# Mutations in an antibody Fv modelled against ribosomal protein uS8

The target was small ribosomal subunit protein uS8 from Buchnera aphidicola subsp. Cinara cedri: MSMQDPIADMITCIRNGQFSNKIFVIVPFSRLKENIVKVLKFEGYIINYKIKKNNNKVLKIFLKYFNGKSVIENIKRISRPSLRRYCNKRNLPIVMNNLGIAIISTSRGVMTDRIAREKGLGGEIICYVD

Starting Fv, numbered sequentially along each chain: VH: EVQLVESGGGLVQPGGSLRLSCAASEFTLIRGAMSWVRQAPGKGLEWVSVISRRDRTFYADSVKGRFTISRDNSKNTLYLQMNSLRAEDTGVYYCARWKNLALRYWGQGTLVTVSS VL: DIQMTQSPSSLSASVGDRVTITCQASQDISFFLNWYQQKPGKAPKLLIFDAYELHTGVPSRFSASGSGTDFTFTISSLQPEDIATYYCHQVLSKGSTFGQGTRLEIK

A model of the two together, with the target as the first chain:
Amino acid sequence: MSMQDPIADMITCIRNGQFSNKIFVIVPFSRLKENIVKVLKFEGYIINYKIKKNNNKVLKIFLKYFNGKSVIENIKRISRPSLRRYCNKRNLPIVMNNLGIAIISTSRGVMTDRIAREKGLGGEIICYVD
Amino acid sequence: EVQLVESGGGLVQPGGSLRLSCAASEFTLIRGAMSWVRQAPGKGLEWVSVISRRDRTFYADSVKGRFTISRDNSKNTLYLQMNSLRAEDTGVYYCARWKNLALRYWGQGTLVTVSS
Amino acid sequence: DIQMTQSPSSLSASVGDRVTITCQASQDISFFLNWYQQKPGKAPKLLIFDAYELHTGVPSRFSASGSGTDFTFTISSLQPEDIATYYCHQVLSKGSTFGQGTRLEIK
């Protein structure tokens, strides 16, 4: 029996959608998922996202490509329900001199490692993207 | 299988220059973050430089101002331009590819010898 | 810069022995640490990333643990093909750094 991880499911859906060259993917909505994709959009990793409600509320994520290849090369779930991963303000990753971003859940919202460092915040490391 | 192949090493006098090349077997390898890592004879590994996916570059203090990392996507090749070489730059130079915050793919290395 | 200190610098052990190598960071690096194996005359090879995760294809006799400043790498039952130098590698901050290496030999 495995613990459910809706964020890992979204990440897998994005990864598989990019491998299949899909225009978009659809995942069940949550505020945490919306906050994560908002960061992805702001950082230029996806084109856009939309919240749609038919029978159930869903998050439609428009994938981004450059020269026929996905803009997101790797997206990795860091903190999992079975093993949460945290950082404090002093050990926030500088993801190998800005090779990518770490998405951090802080007391003041979901943000990149760079913004968390500027604000002096630590938190849970949700995922790494490059 | 994924392969990285370095070339351009050799014997050079102090103050001289060399340009190392690293060819990738797959086009996508060079478009990711890449590093040069060196190893002096009988010594440990030393990180030298990195070029990010967005072409941002960073250097170890020991080589800053003398070495330049670059790449040419049309040739699927990573470069290290080494100027003002010193004896302590002697060693095997590896190119390596970052994935998930680890150096996952490595070339076989090319030997650079700096001596009179 | 973050300094990485490995212990011991070299060791000899018999086939079947449990081997332990430690790595200490000069500051808190959380779990941003990898382990590499380098056999004589060969390029390094990734064994463990994120402090404890085995890379694909790495035998289960290899393991690692730790966080913060103190990290441990273990071979549960040493095999002849494990003769190599082992390196820890911090990836938290600018200019990632390696430990000085631990040379492992069979008695």
């Amino acid at each position: 029996m495995s613990m459910q991880d809706p964020i890992a499911d979204m990440i897998t859906c994005i990864r598989n959608g990019q491998f299949s060259n899909k225009i978009f993917v659809i995942v069940p909505f949550s505020r945490l998922k919306e906050n994560i994709v908002k960061v992805l959009k702001f950082e230029g990793y996806i084109i856009n996202y939309k919240i749609k409600k038919n029978n159930n509320k869903v998050l439609k994520i428009f994938l981004k490509y450059f020269n026929g290849k996905s803009v997101i090369e790797n997206i990795k779930r860091i903190s999992r329900p079975s093993l949460r991963r945290y950082c404090n303000k002093r050990n926030l990753p500088i993801v190998m001199n800005n090779l990518g971003i770490a998405i951090i859940s802080t007391s003041r919202g979901v943000m990149t490692d760079r913004i968390a460092r500027e604000k002096g915040l630590g938190g849970e490391i949700i995922c790494y993207v490059d | 299988e994924v392969q990285l192949v370095e070339s351009g090493g050799g014997l050079v006098q102090p103050g001289g220059s060399l340009r190392l090349s690293c060819a990738a077997s797959e086009f996508t390898l060079i478009r990711g973050a890449m590093s040069w890592v060196r190893q002096a004879p009988g010594k440990g590994l030393e990180w030298v430089s990195v070029i990010s996916r967005r072409d941002r570059t960073f250097y170890a203090d020991s080589v800053k101002g003398r070495f330049t990392i670059s790449r040419d996507n049309s040739k699927n090749t990573l470069y290290l331009q080494m100027n003002s070489l010193r004896a302590e730059d002697t060693g095997v130079y590896y190119c390596a590819r970052w994935k998930n915050l680890a150096l996952r793919y490595w070339g076989q290395g090319t030997l650079v010898t700096v001596s009179s | 810069d973050i300094q990485m200190t490995q212990s011991p610098s070299s060791l000899s052990a018999s086939v079947g022995d449990r081997v332990t190598i430690t790595c200490q960071a000069s500051q808190d690096i959380s779990f941003f640490l990898n382990w590499y194996q380098q056999k004589p005359g060969k390029a390094p090879k990734l064994l463990i990333f994120d402090a404890y995760e085995l890379h694909t294809g790495v035998p289960s006799r290899f393991s690692a643990s730790g966080s913060g400043t103190d990290f441990t790498f273990t071979i549960s039952s040493l095999q002849p093909e494990d003769i190599a130098t082992y390196y820890c590698h911090q990836v938290l901050s600018k200019g990632s750094t390696f430990g000085q290496g631990t040379r492992l030999e069979i008695k």

Every structure and binding outcome below was computed, and none was measured.

## Heavy-chain isoleucine 30 to serine and asparagine 100 to isoleucine

Changing heavy-chain isoleucine 30 to serine and asparagine 100 to isoleucine improved predicted affinity over the starting design. Neither residue at position 30, in CDR-H1, made steady target contact. In CDR-H3, Asn100 had only grazed target Asn74, Lys76, Tyr128 and Asp130, whereas Ile100 packed against the first three and hydrogen-bonded to Asp130 through its backbone.

A branched hydrophobic side chain plausibly suited the tyrosine ring and the lysine's aliphatic stem, although neither mutation was tested alone. Both were carried forward as the running best.

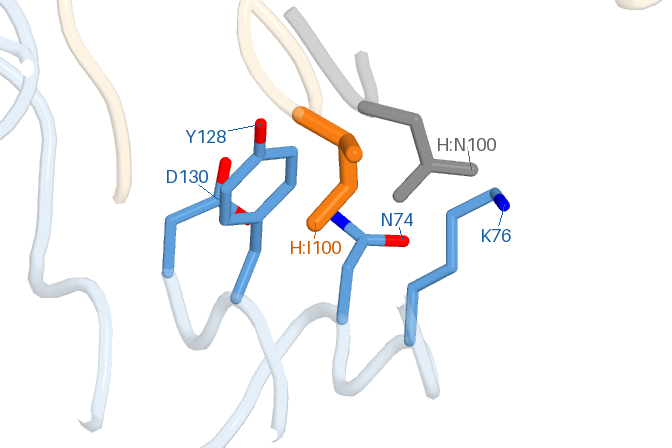
Heavy-chain asparagine 100 (gray) to isoleucine (orange), with target Asn74, Lys76, Tyr128 and Asp130 (blue). Here and below, any dashes link polar atoms that lie close in one sampled model; the text goes by what most predictions agree on, which may be fewer bonds.

## Heavy-chain arginine 31 to tryptophan and lysine 99 to tyrosine

The predicted binding outcome for heavy-chain arginine 31 to tryptophan with lysine 99 to tyrosine was a loss against the running best. Arg31 had hydrogen-bonded to the backbone of target Ser70, and Lys99 had packed against and hydrogen-bonded to target Asn74. The doubly aromatic mutant could not be placed reliably on the target, so its contacts offered no explanation. It was discarded.

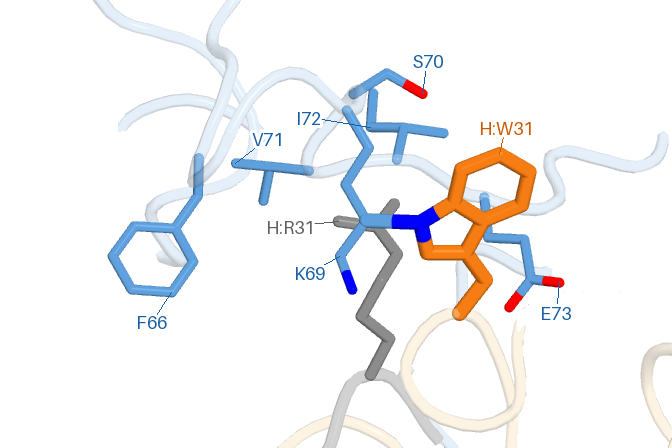
Heavy-chain arginine 31 to tryptophan, with target Lys69, Ser70 and Glu73.

## Heavy-chain serine 52 to glycine

Introducing heavy-chain serine 52 to glycine produced no shift in predicted binding. Ser52, in CDR-H2, had packed against target Asn98, which glycine hardly reached. A backbone hydrogen bond from heavy-chain Arg53 to Asn98 and a salt bridge from light-chain Asp50 to target Lys76 appeared, perhaps compensating. Serine was retained.

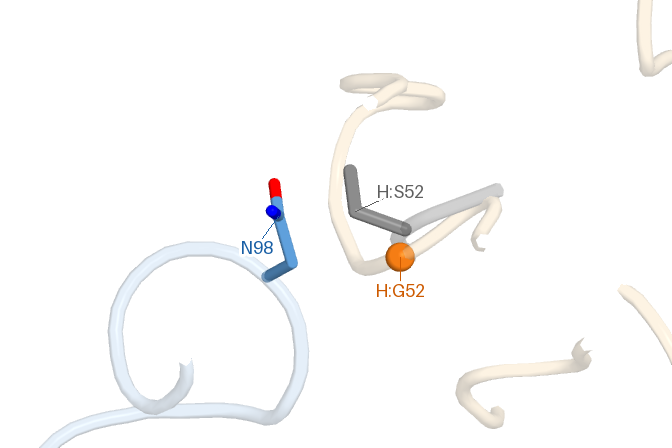
Heavy-chain serine 52 to glycine, with target Asn98.

## Heavy-chain lysine 99 to serine

The heavy-chain lysine 99 to serine mutant was predicted to bind about as strongly as the running best. Serine kept a hydrogen bond to target Asn74 but gave up the packing, suggesting that lysine's length and charge contributed little. The mutation was not adopted.

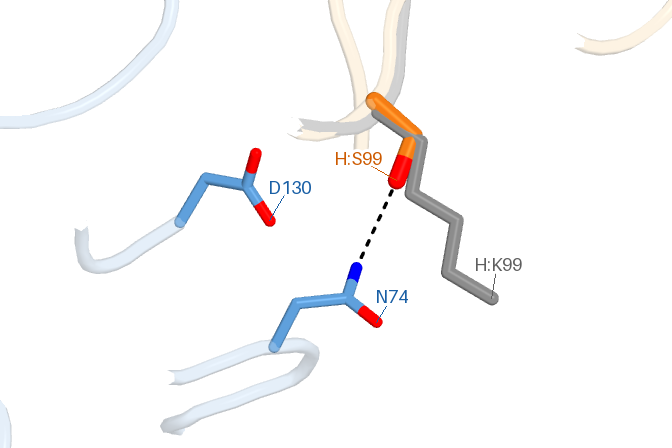
Heavy-chain lysine 99 to serine, with target Asn74 and Asp130.

## Heavy-chain arginine 31 to leucine

Following heavy-chain arginine 31 to leucine, the modelled complex was less stable. Leucine could not replace arginine's hydrogen bond to the target Ser70 backbone and only brushed Lys69, Ser70 and Glu73. This polar patch appeared to favor a long, positively charged donor, which could also account for the earlier tryptophan-containing mutant. Arg31 was kept.

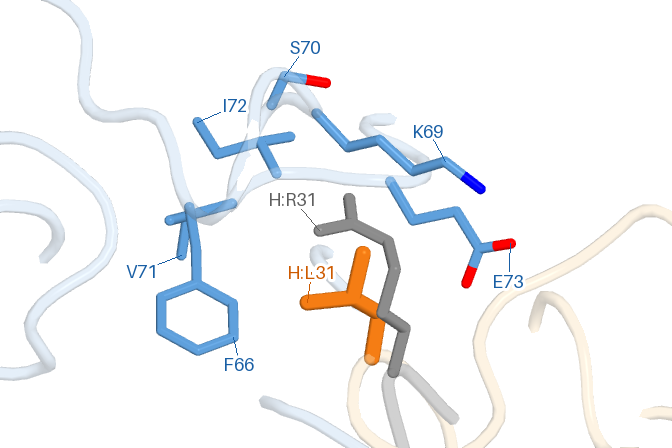
Heavy-chain arginine 31 to leucine, with target Lys69, Ser70 and Glu73.

## Light-chain phenylalanine 32 to tyrosine and tyrosine 52 to phenylalanine

Light-chain phenylalanine 32 to tyrosine, combined with tyrosine 52 to phenylalanine, lowered predicted affinity relative to the running best. Phe32 in CDR-L1 had rested on target Pro93 and Ile125, and Tyr52 in CDR-L2 on target Leu83 and Arg85. A hydroxyl might be unwelcome at the first, hydrophobic site, but the mutant had no dependable modelled orientation and neither change could be singled out. Both were dropped.

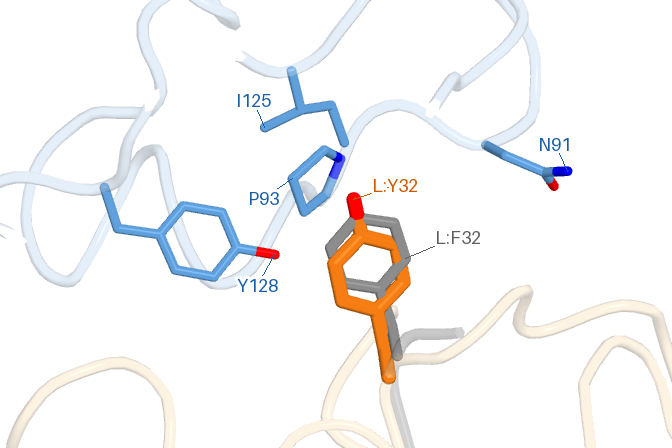
Light-chain phenylalanine 32 to tyrosine, with target Pro93, Ile125 and Tyr128.

## Light-chain serine 30 to asparagine

For light-chain serine 30 to asparagine, the computed binding outcome was a gain over the running best. Ser30, in CDR-L1, had simply packed against target Asn91. Asparagine preserved that packing and added hydrogen bonds to Asn91 and the backbone of target Tyr86. Its longer amide, both donor and acceptor, probably reached partners that serine could not, although heavy-chain packing also shifted. This mutant became the running best.

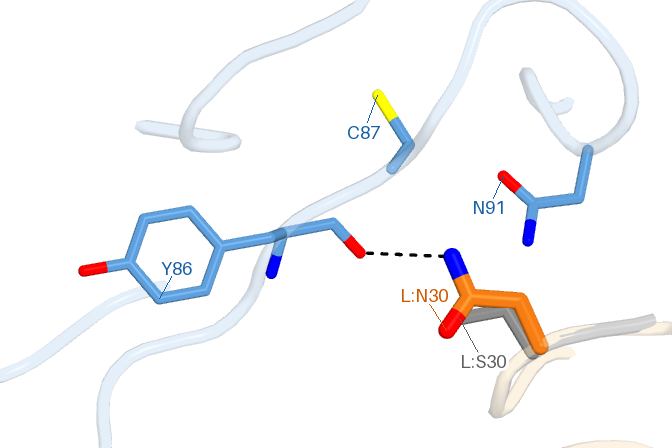
Light-chain serine 30 to asparagine, with target Tyr86, Cys87 and Asn91.

## Light-chain aspartate 28 to glutamate

Introducing light-chain aspartate 28 to glutamate left predicted binding essentially unchanged. The longer CDR-L1 side chain still packed against target Asn91 but lost aspartate's hydrogen bond to it. Distant changes, including a new salt bridge between heavy-chain Arg54 and target Glu43, may have offset this. Asp28 was retained.

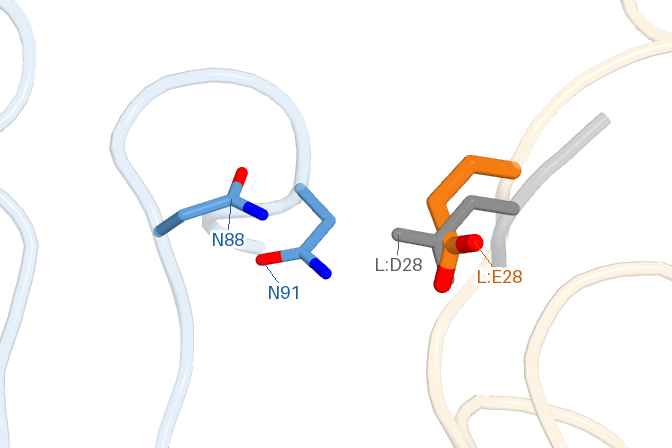
Light-chain aspartate 28 to glutamate, with target Asn88 and Asn91.

## Heavy-chain arginine 53 to tyrosine

The heavy-chain arginine 53 to tyrosine mutant was predicted to bind less strongly than the running best. Arg53, in CDR-H2, had lightly touched target Tyr45, Val71, Asn98, Leu99 and Asp130, while tyrosine kept only a marginal contact with Leu99. Such faint contacts explained little, but a flexible cation may have suited the vicinity of Asp130 better than a neutral ring. The mutation was rejected.

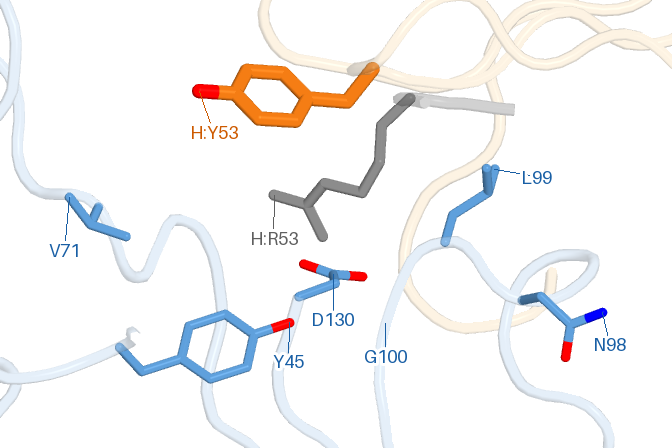
Heavy-chain arginine 53 to tyrosine, with target Tyr45, Val71, Leu99 and Asp130.

## Heavy-chain tryptophan 98 to methionine

After heavy-chain tryptophan 98 to methionine, the complex was predicted to be less stable. The CDR-H3 indole had spanned target Met96 and Leu99, whereas methionine packed only against Leu99. Heavy-chain Ile100 also lost its packing against target Lys76. The broad ring probably both covered the hydrophobic patch and supported the loop, and it was kept.

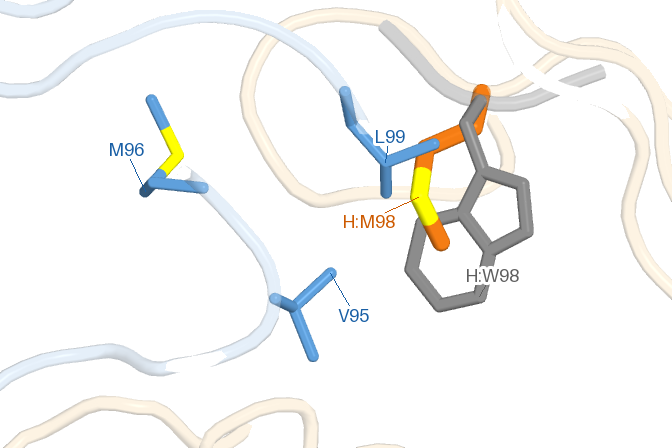
Heavy-chain tryptophan 98 to methionine, with target Val95, Met96 and Leu99.

## Heavy-chain lysine 99 to methionine

With heavy-chain lysine 99 to methionine, predicted affinity did not depart from the running best. Lysine had packed against target Asn74, and methionine merely skimmed Asn74 and Asp130. As with serine, removing the charge carried no evident cost. The running best stood.

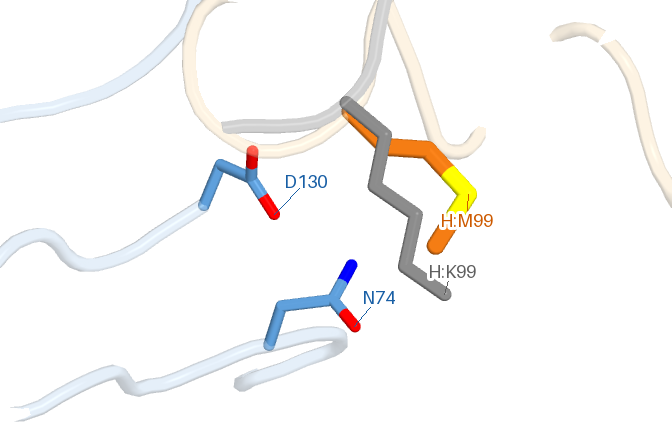
Heavy-chain lysine 99 to methionine, with target Asn74 and Asp130.

## Light-chain leucine 92 to glutamine

The predicted binding outcome for light-chain leucine 92 to glutamine was a gain against the running best. Glutamine gave up leucine's packing against target Asn91, kept the backbone-to-backbone hydrogen bond with target Ile94, and added a hydrogen bond to the backbone of target Leu92. An amide in CDR-L3 apparently suited this loop's exposed main chain better than a hydrocarbon did.

Elsewhere, heavy-chain Arg31 gained a hydrogen bond to target Ser70, light-chain Phe32 packed against target Ile125, and light-chain Glu53 formed a salt bridge with target Lys76. The mutation was carried forward.

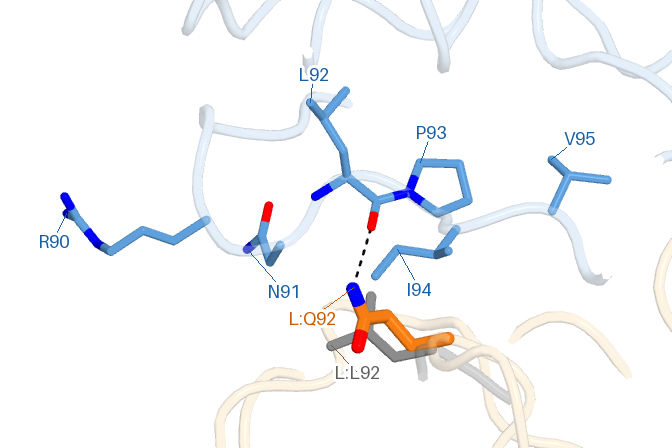
Light-chain leucine 92 to glutamine, with target Asn91, Leu92, Pro93 and Ile94.

## Heavy-chain glycine 32 to aspartate

Introducing heavy-chain glycine 32 to aspartate caused a large decline in predicted binding. Gly32, in CDR-H1, had sat at the edge of contact with target Glu73, so aspartate brought two negative charges close together. Heavy-chain Lys99 left its packing against target Asn74 and formed a salt bridge with Glu73, while the new Arg31 and Phe32 contacts just described disappeared. Repulsion was the likely cause, though losing glycine's backbone freedom may have contributed. Glycine was retained.

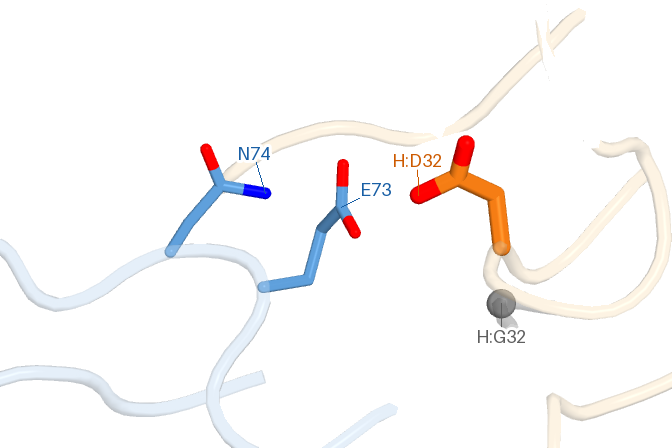
Heavy-chain glycine 32 to aspartate, with target Glu73 and Asn74.

## Heavy-chain arginine 53 to lysine

The heavy-chain arginine 53 to lysine mutant appeared, in prediction, to bind about as strongly as the running best. In that design, Arg53 packed against target Tyr45 and hydrogen-bonded to the target Val71 backbone, whereas lysine only grazed these residues and Asp130. Taken with the tyrosine result, this suggested that charge or flexibility mattered more than those particular contacts. Arginine stayed.

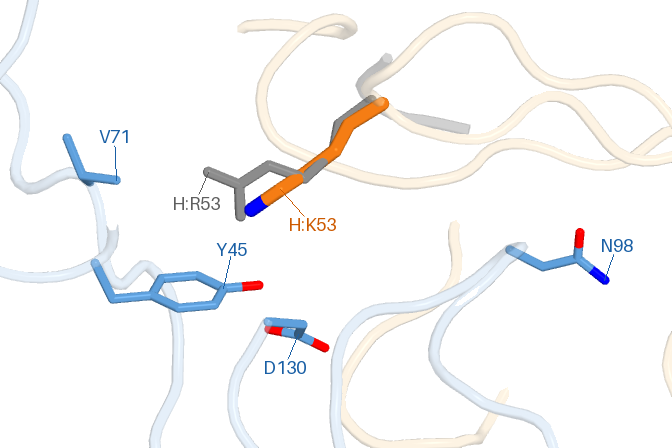
Heavy-chain arginine 53 to lysine, with target Tyr45, Val71 and Asp130.

## Heavy-chain lysine 99 to isoleucine

Following heavy-chain lysine 99 to isoleucine, the modelled complex was about equally stable. Isoleucine packed against target Asn74 as lysine had. The position thus tolerated small polar, linear and branched replacements, while tyrosine was never tested alone. The mutation was not adopted.

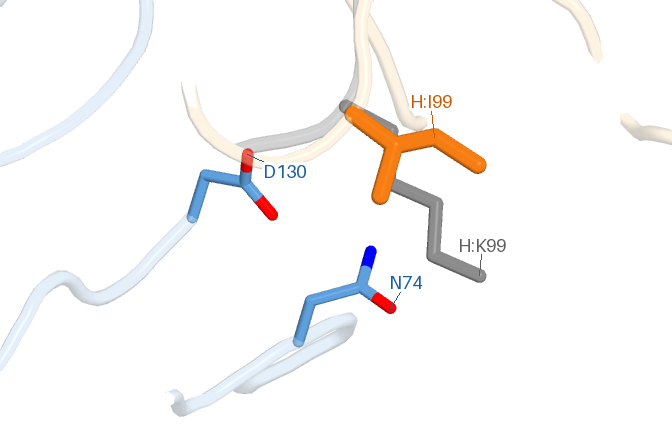
Heavy-chain lysine 99 to isoleucine, with target Asn74 and Asp130.

## Heavy-chain serine 52 to tyrosine and phenylalanine 58 to tyrosine

With heavy-chain serine 52 to tyrosine and phenylalanine 58 to tyrosine, predicted affinity declined from the running best. Tyr52 extended serine's packing against target Asn98 to Leu99, but Tyr58 lost phenylalanine's contact with target Asn97. Heavy-chain Arg31 also lost a hydrogen bond to target Ser70, and light-chain Phe32 came away from target Ile125 and Tyr128. Added bulk in CDR-H2 may have shifted the Fv, though the two effects could not be separated. Neither mutation was kept.

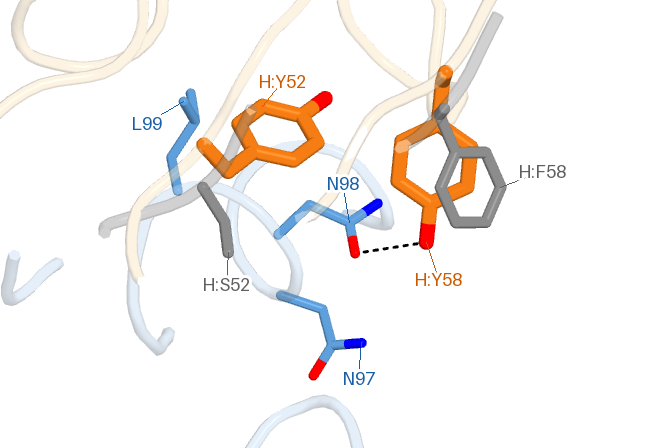
Heavy-chain serine 52 to tyrosine and phenylalanine 58 to tyrosine, with target Asn97, Asn98 and Leu99.

## Final design and target preferences

The best design overall combined heavy-chain Ser30 and Ile100 with light-chain Asn30 and Gln92. It was predicted to bind far better than the starting design, with moderate confidence in the modelled interface.

Final sequence: VH: EVQLVESGGGLVQPGGSLRLSCAASEFTLSRGAMSWVRQAPGKGLEWVSVISRRDRTFYADSVKGRFTISRDNSKNTLYLQMNSLRAEDTGVYYCARWKILALRYWGQGTLVTVSS VL: DIQMTQSPSSLSASVGDRVTITCQASQDINFFLNWYQQKPGKAPKLLIFDAYELHTGVPSRFSASGSGTDFTFTISSLQPEDIATYYCHQVQSKGSTFGQGTRLEIK

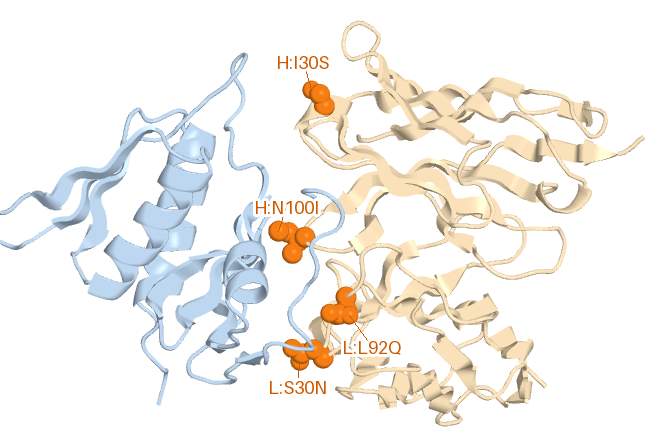
The final complex, with the target in pale blue, the binder in pale orange and side chains that differ from the start as orange spheres.

The predictions favored amides at light-chain positions 30 and 92, hydrogen-bonding to target Asn91 and the backbones of target Tyr86 and Leu92. They favored a broad aromatic at heavy-chain position 98 against target Leu99 and, less certainly, a branched hydrophobe at heavy-chain position 100 against target Lys76 and Tyr128. Light-chain Phe31, Phe32 and Tyr52 supplied further aromatic packing across target Ile78, Leu83, Arg85, Pro93 and Ile125, though none was tested alone.

Complementary charge also featured. In the final model, heavy-chain Arg31 and Arg97 formed salt bridges with target Glu73, and light-chain Glu53 with target Lys76 and Arg80. Heavy-chain position 53 accepted arginine or lysine, and position 99 was permissive. The predictions argued against a hydrophobe at heavy-chain position 31, tyrosine at 53, a slimmer side chain at 98 and paired tyrosines at 52 and 58, and most strongly against an acid at heavy-chain position 32 beside target Glu73.